Scientist: How does a small helical binder grip a surface that mixes exposed tryptophan and leucine with acidic, basic and polar side chains? It has to cover the greasy parts without leaving buried charges unpaired. Our target is a Roadblock/LC7 domain-containing protein from Deinococcus, and the binder has 93 residues.

Target sequence: MSVRLEPLLTALRELFGPRLGFGEVQEGDREVVILWDGRIDSVVGLAEGELENAAWQLLSTAQDIWLRGLGGEGTHPGAWATASPEIVVEATGLRLVLLQGEREIASVTVPNRKQERGRGP

Starting binder: SREERKAFLKYRIRNAIEWAREAKGDPEAFDLALAHLLNLIHQLSKYTGIEASATETEVIVRLRDRGGAVYRYPLDPFKLDGFFDHIKELIAQ

In silico complex, binder last:
């Protein structure tokens, strides 16, 4: 597995901001607790197999929770409300992407674990 | 993974319908919930041929795989239960 779970969750927080949180995780965990404003919102059982599927599940769920949290407060997220989540596999890692049509409106990269000894970007 | 993505999108759509139903009394929340639901249906259309969109006055469901059938619902939070029930029925198949 080239990408680790904890860096993936960190990338999701960078993408959606600090109101989205996650329970503590360890490598090999198959469930992720997702928090909104510090309160448990849901628990996601991760898809087996390729990590990109689990990443897509988490990105999709994070978007859903984020939109519902903002909607309950009357805050409109703009173009992010109609964005489609995608995962792009690259030689250096996974890129988490929100697309409006074919246009990338936001992205963040999770590097492969080959960078685990050093500081990754 | 195609079947896993399809199943997960259907799950998300069921949750989005629940959110939209709960938001009926709050126009701003309802508009966001409906926009999100339509976006999820659009994502699912890659796998199923179920399409949905809204005009200024209607929600329109189009079924590519069923002879191009078209269904129209008034764009009114209190008149969209038929639309929600129809989507739930379609994704259960």
């Amino acid at each position: 597995m080239s990408v680790r779970l904890e860096p993936l969750l960190t990338a999701l927080r960078e993408l959606f901001g600090p109101r989205l949180g996650f329970g503590e995780v360890q490598e090999g965990d198959r469930e992720v607790v997702i928090l909104w404003d510090g309160r448990i919102d849901s628990v996601v059982g991760l898809a087996e197999g390729e990590l990109e599927n689990a990443a897509w599940q988490l990105l999709s769920t994070a978007q859903d929770i984020w939109l519902r949290g903002l909607g309950g407060e009357g805050t409109h997220p703009g173009a992010w409300a109609t964005a489609s989540p995608e995962i792009v596999v690259e030689a250096t890692g996974l890129r988490l992407v929100l697309l409006q049509g074919e246009r990338e409106i936001a992205s963040v990269t999770v590097p492969n674990r080959k960078q685990e000894r050093g500081r990754g970007p | 993974s195609r079947e896993e993505r399809k199943a997960f999108l259907k799950y998300r759509i069921r949750n989005a319908i629940e959110w939209a139903r709960e938001a009926k009394g709050d126009p701003e929340a309802f508009d966001l919930a409906l926009a999100h639901l339509l976006n999820l249906i659009h994502q699912l259309s890659k796998y199923t041929g179920i399409e949905a969109s809204a005009t200024e006055t209607e929600v329109i469901v189009r079924l590519r795989d069923r002879g191009g059938a078209v269904y129209r619902y008034p764009l009114d939070p209190f008149k969209l239960d038929g639309f929600f029930d129809h989507i739930k029925e379609l994704i259960a198949q």

Colleague: The structures and the effects of mutations are all computational predictions, judged at the interface rather than measured. Every mutation is in the binder, which meets the target mainly through its first two helices.

Scientist: The first candidate is R5M/L32V/N39E. What do those residues touch?

Colleague: In helix 1, Arg5 lies against the target's Trp56 and forms a salt bridge with its Glu86. In helix 2, Leu32 meets target Leu67 and Pro77, while Asn39 rests on Thr82 and hydrogen-bonds to the Ala83 backbone. Predicted affinity decreases sharply, and no reliable bound arrangement emerges. Losing a positive charge and adding a negative one may suit this acidic site poorly, but the mutations can't be separated.

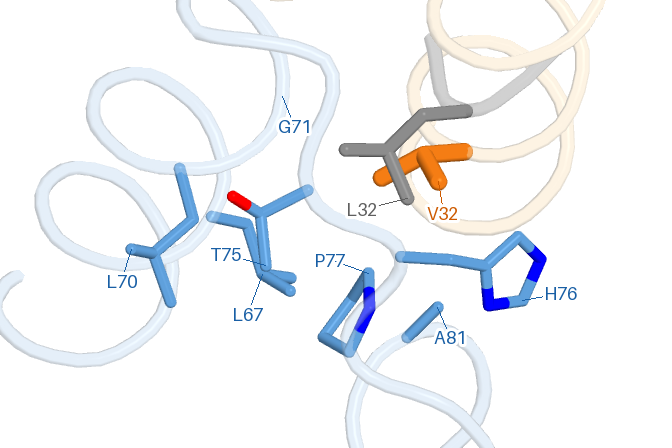
L32V near target Leu67, Pro77 and Ala81, with the old side chain gray, the new one orange and target residues blue. Here and below, any dashes link polar atoms that lie close in one sampled model; only those that persist from model to model count as bonds in the text.

Scientist: What about E4A?

Colleague: Glu4, in helix 1, only grazes the target's Ala47, Glu48 and Asn53. Predicted affinity is essentially unchanged. Alanine makes no lasting contact, and binder Leu32 slips off target Leu67, so neither interaction seems important. We keep the starting design.

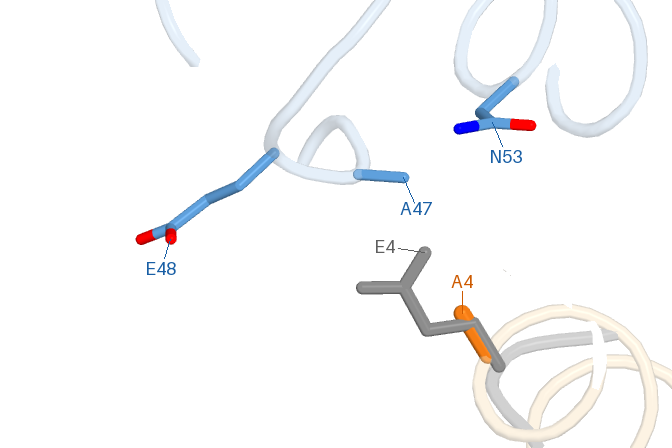
E4A beside target Ala47, Glu48 and Asn53.

Scientist: And R5L/F8M/N39Y?

Colleague: Along with Arg5 and Asn39, this replaces Phe8, whose ring sits in helix 1 against target Trp56 and Gln57. The combination is predicted to impair binding severely, leaving the binder's placement uncertain. Perhaps methionine covers Trp56 less well than an aromatic ring, or tyrosine is too bulky beside Thr82.

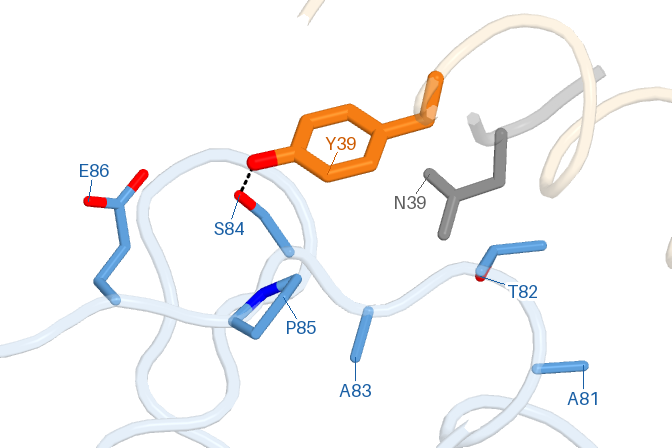
N39Y with target Thr82, Ala83 and their neighbors.

Scientist: How does F8R/A29P/L32F fare?

Colleague: Phe8 and Leu32 make the nonpolar contacts I described, and Ala29, in helix 2, just brushes target Gly71. There is a large decrease in predicted affinity, again without a trustworthy complex. Arginine brings charge to a hydrophobic contact, proline may disturb the helix, and phenylalanine may crowd target Pro77. Any of these could contribute.

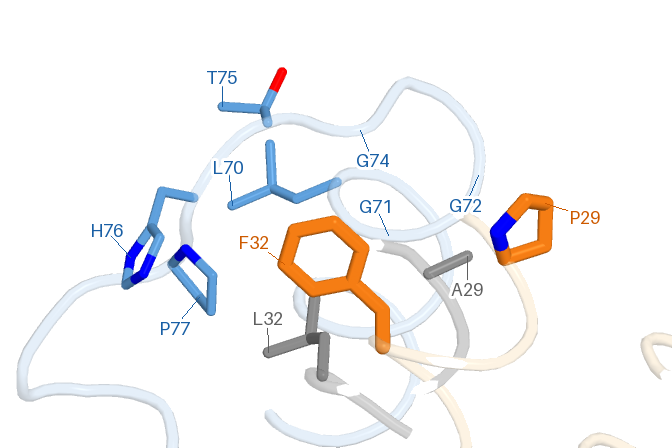
L32F and A29P near target Gly71 and Pro77.

Scientist: Next is A29E/N39Q/K88E.

Colleague: Ala29 skims target Gly71, Asn39 holds Thr82 and the Ala83 backbone, and Lys88, in helix 3, has no regular partner. Predicted affinity increases, making this the best design so far. Glu29 now lies firmly against Gly71, and Gln39 keeps Thr82 but gives up the backbone hydrogen bond. Binder Leu32 trades target Leu67 for Ala81, while Glu88 stays out of contact. The longer side chains may seat helix 2 better, though no single mutation can take the credit.

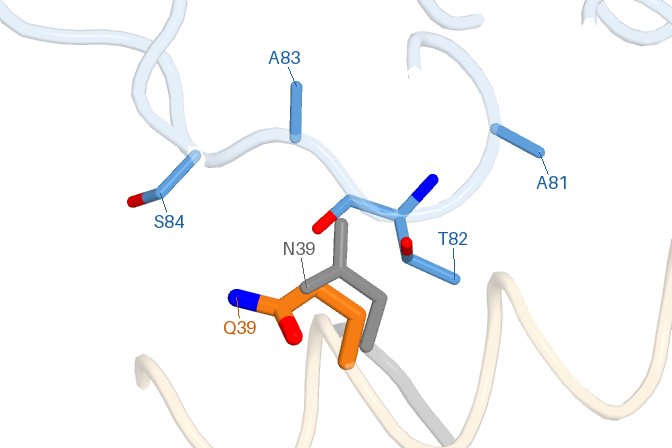
N39Q alongside target Ala81, Thr82, Ala83 and Ser84.

Scientist: With those carried forward, what does L75N do?

Colleague: Leu75 is in a binder loop that doesn't engage the target. Predicted affinity holds level. Asparagine finds no partner either, as one might expect this far from the interface, and it isn't retained.

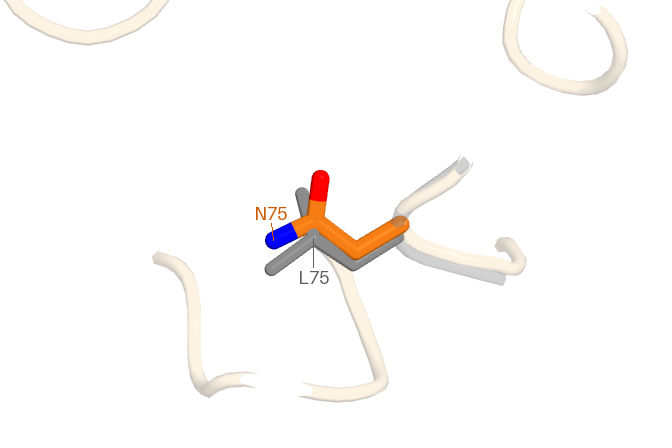
L75N, with no target residue close enough to show.

Scientist: And D26N?

Colleague: Asp26, in the loop between helices 1 and 2, also has no lasting contact with the target. The mutation is predicted to improve binding and joins the best design so far. Asn26 makes no contact either, so the interface doesn't explain the gain. Removing a negative charge could help against an acidic target, but that is a guess.

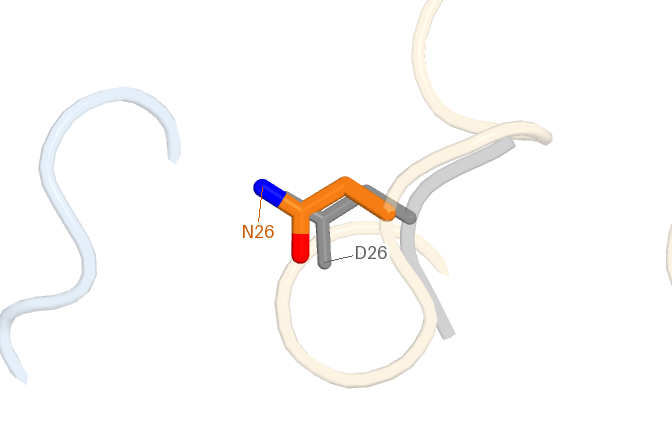
D26N, with no target residue close enough to show.

Scientist: What happens with F8N/W19I/Q39T?

Colleague: Phe8 covers target Trp56 and Gln57, Trp19 spreads from helix 1 across target Leu67 and Arg68, and Gln39 meets Thr82. Predicted affinity decreases steeply, and the model can't settle on a bound position. All three replacements are smaller, and two aromatic rings disappear, so lost surface coverage is a plausible cause.

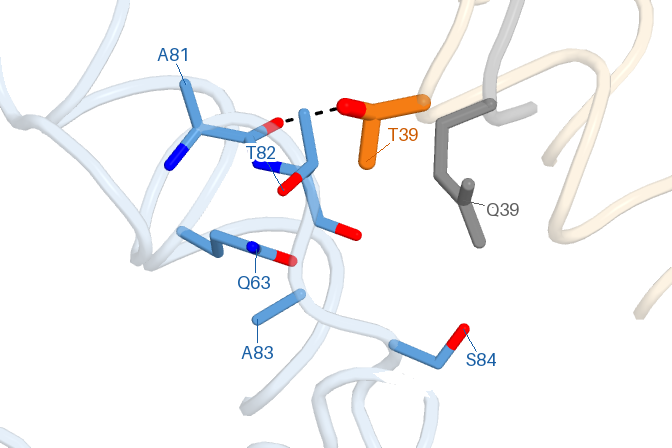
Q39T near target Gln63, Thr82 and Ala83.

Scientist: How about E22Q?

Colleague: Glu22, in helix 1, forms a salt bridge with the target's Arg68. The mutation leaves predicted affinity about where it is. Glutamine loses that interaction, which suggests the pair contributes little, perhaps because water competes for both charges. Glu22 stays.

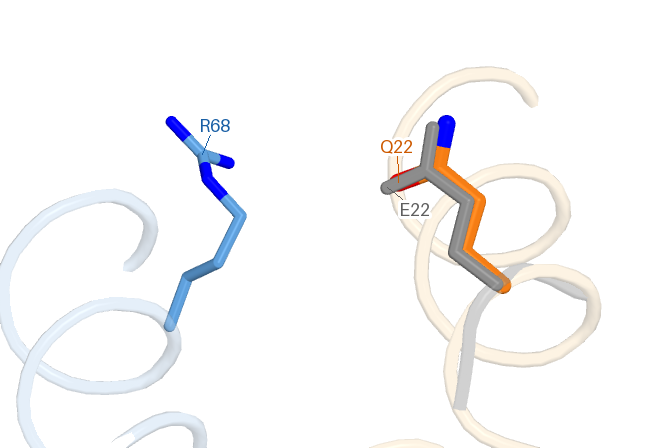
E22Q opposite target Arg68.

Scientist: Then comes E4A/E29V/Q39N.

Colleague: Glu4 is at the fringe near target Asn53, Glu29 lies on Gly71, and Gln39 on Thr82. Together the mutations are predicted to impair binding. Ala4 loses contact, and Val29 only skims target Gly71 and Gly72. Asn39 keeps Thr82 and hydrogen-bonds to the backbone there and at Ala83. Binder Leu32 swings from Ala81 back to Leu67, while binder Arg12 and Glu22 lose their bonds to target Gln63 and Arg68. Since E4A alone is neutral in the starting design, the shorter side chains at 29 and 39 are the likelier cause, despite the added hydrogen bonds.

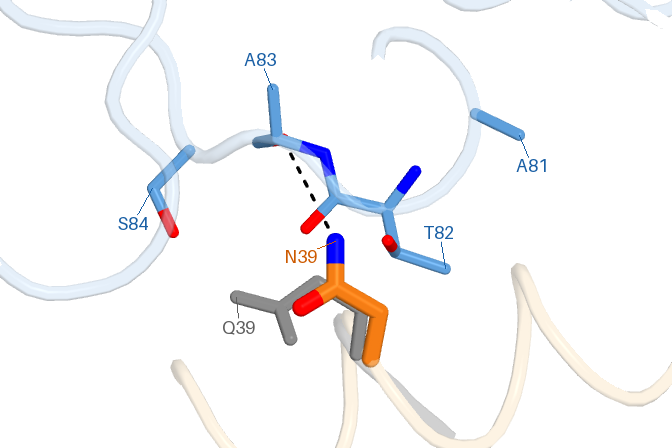
Q39N beside target Thr82 and Ala83.

Scientist: What do you make of R5P/E29N/H36D?

Colleague: Arg5 engages target Trp56 and Glu86, and Glu29 meets Gly71. His36, in helix 2, touches target Leu67 and hydrogen-bonds to Asp64 and the Ala81 backbone. Predicted affinity decreases greatly, with no dependable picture of the complex. Aspartate at 36 would face the like charge of Asp64, and proline could disrupt helix 1, so there are at least two possible causes.

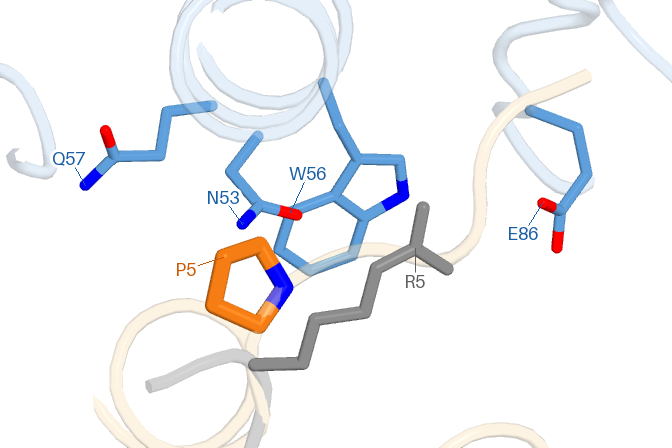
R5P, overlaid on the earlier design's pose, with target Asn53, Trp56, Gln57 and Glu86.

Scientist: And R5V/F8H/E29R?

Colleague: Arg5 and Phe8 share target Trp56, also reaching Glu86 and Gln57 respectively, while Glu29 sits on Gly71. This candidate is predicted to impair binding heavily. Val5 still touches Trp56 but can't form the salt bridge. His8 leaves Trp56, contacting target Val44 and Gln57 and hydrogen-bonding to Thr61, and Arg29 shifts to Gly72. Binder Arg12 exchanges its hydrogen bond to Gln63 for one to the Ser60 backbone, and binder Leu32 and His36 add contacts with Gly71 and Asp64. My inference is that these new contacts don't compensate for poorer coverage of Trp56, though that isn't isolated.

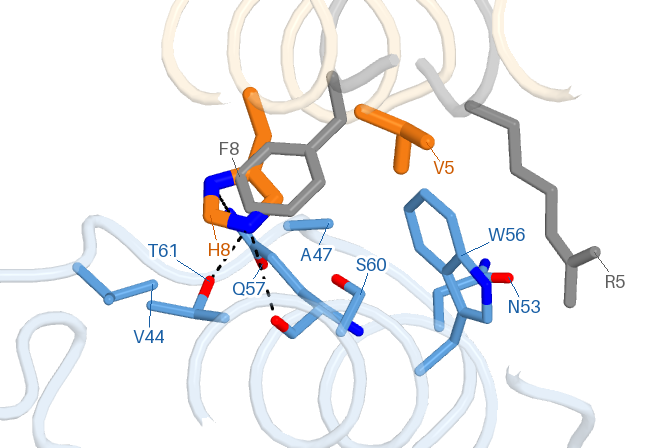
F8H and R5V around target Val44, Trp56, Gln57 and Thr61.

Scientist: What about F8Y/L32F/Q39L?

Colleague: Phe8 lies on target Trp56 and Gln57, Leu32 now fits against Pro77 and Ala81, and Gln39 against Thr82. A large decrease in predicted affinity follows, and the binding geometry is unresolved. Added bulk at 8 or 32 may not fit, and leucine at 39 offers nothing polar to the nearby target backbone. Keeping a ring at 8 is evidently not enough in this combination.

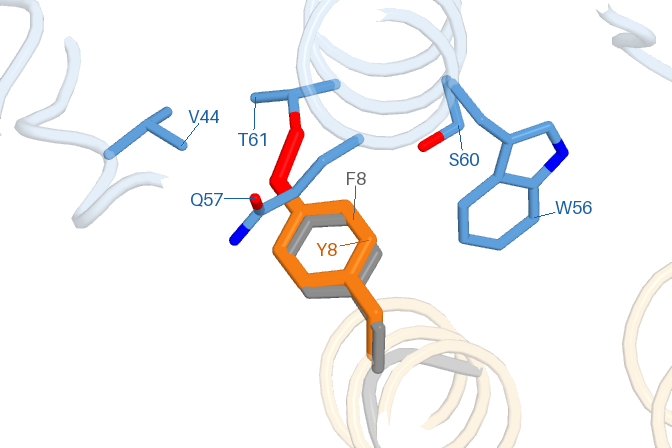
F8Y near target Trp56, Gln57, Ser60 and Thr61.

Scientist: What does L40I do?

Colleague: Leu40 is in helix 2, with no persistent target contact. Predicted affinity increases, and Ile40 enters the best design so far. It only brushes target Asp64. Meanwhile, binder Arg5 loses its salt bridge to Glu86, and binder Arg12 loses hydrogen bonds to Ser60 and Gln63. Those changes don't account for the gain, though the different branching might adjust how the helices sit.

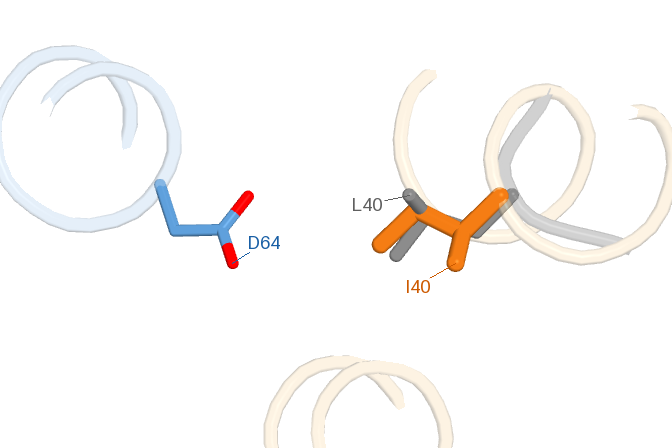
L40I next to target Asp64.

Scientist: And S1A?

Colleague: Ser1, at the binder's N-terminus, lightly touches target Asn53. There is no appreciable change in predicted affinity. Alanine loses that touch, which probably matters little at a chain end, and we keep serine.

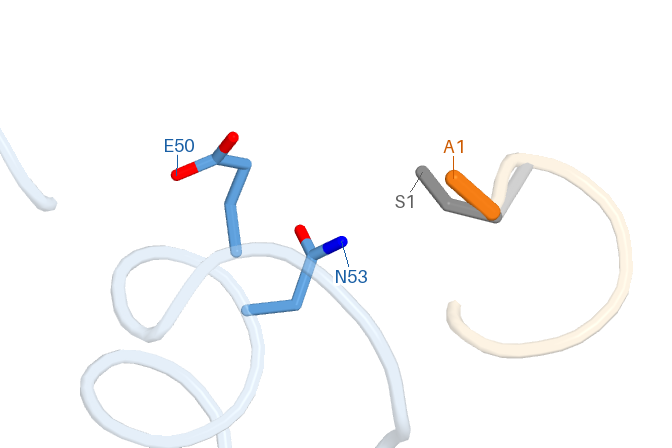
S1A near target Glu50 and Asn53.

Scientist: What does E22Q do with Ile40 in place?

Colleague: Glu22 still pairs with target Arg68. Predicted affinity again stays about the same. Gln22 doesn't hold that contact, so the salt bridge looks dispensable in both backgrounds. The mutation isn't carried forward.

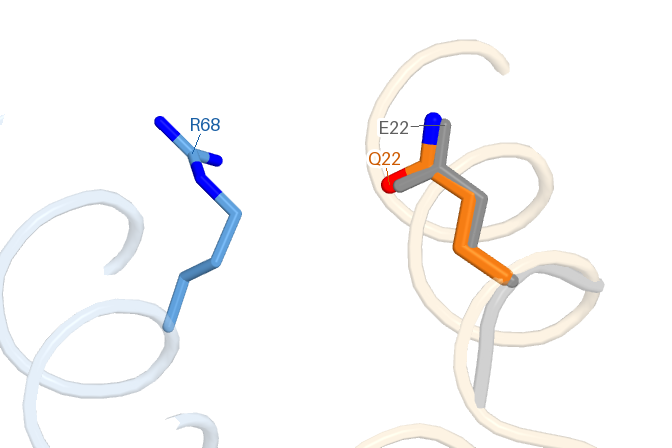
E22Q with target Arg68.

Scientist: How does S1M/Q39K/T48G turn out?

Colleague: Ser1 grazes target Asn53, Gln39 rests on Thr82, and Thr48 is in a binder loop without a target partner. The set is predicted to impair binding. Met1 makes fuller contact with Asn53, and Lys39 keeps Thr82 while hydrogen-bonding to target Gln63 and the Ala83 backbone. Gly48 touches nothing, and binder Leu32 moves from Ala81 to Leu67. Partly burying lysine's charge may be costly, or glycine may loosen the loop.

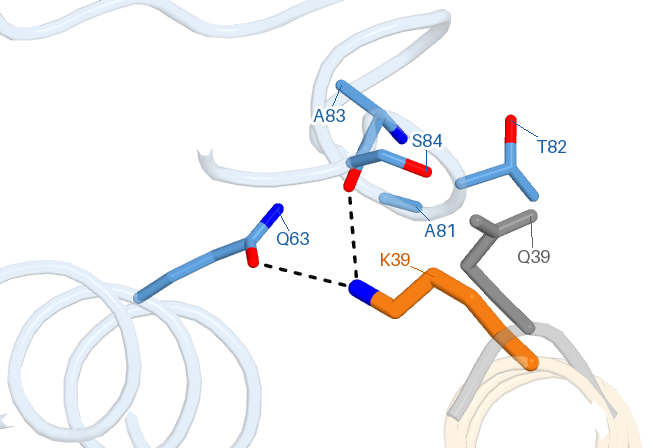
Q39K among target Gln63, Thr82 and Ala83.

Scientist: And K46Q?

Colleague: Lys46, late in helix 2, forms a salt bridge with target Glu86. Predicted affinity hardly moves. Glutamine drops the contact, suggesting another peripheral charge pair of little value, and Lys46 remains.

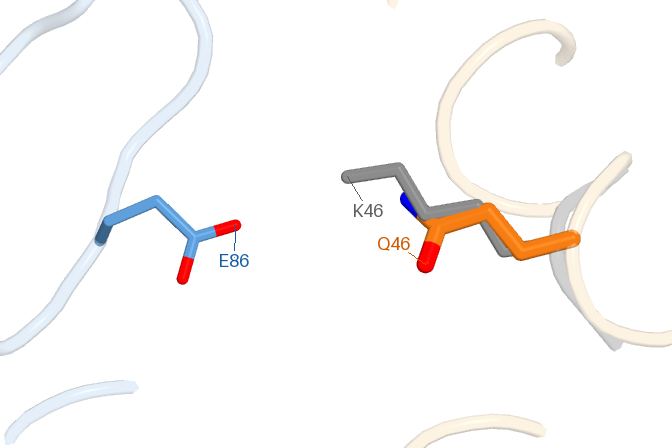
K46Q opposite target Glu86.

Scientist: Which design is best overall?

Colleague: The one carrying D26N/A29E/N39Q/L40I/K88E. Its predicted affinity is far higher than the starting design's, and its interface is modelled with confidence.

Final binder: SREERKAFLKYRIRNAIEWAREAKGNPEEFDLALAHLLQIIHQLSKYTGIEASATETEVIVRLRDRGGAVYRYPLDPFKLDGFFDHIEELIAQ

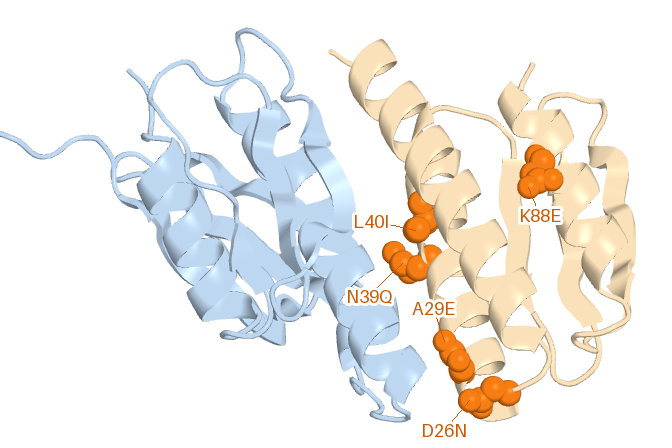
The final complex, with the target pale blue, the binder pale orange and side chains that differ from the start as orange spheres.

Scientist: So what does this target want from a binder?

Colleague: The predictions favor broad coverage of its exposed nonpolar surface. From helix 1, Phe8, Leu9 and the long side chain of Arg5 cover target Trp56, with Arg5 also hydrogen-bonding to Asn53, and Trp19 spans Leu67 and Arg68. Between those patches, binder Arg12 and His36 supply a positive charge and a hydrogen bond to target Asp64.

Along helix 2, they favor the long Glu29 against target Gly71, the aliphatic Leu32 against Pro77 and Ala81, and the neutral, polar Gln39 against Thr82. Ile40 and Asn26 each help individually, for unclear reasons. Binder positions 1, 4 and 75 look tolerant, and the salt bridges from 22 and 46 can each be spared.

The predictions argue against replacing the rings at 8 and 19, resizing Leu32, putting proline in these helices or facing target Asp64 with an acid, although each warning comes from combined mutations. They also caution against chasing hydrogen bonds, since several candidates add them while predicted affinity decreases.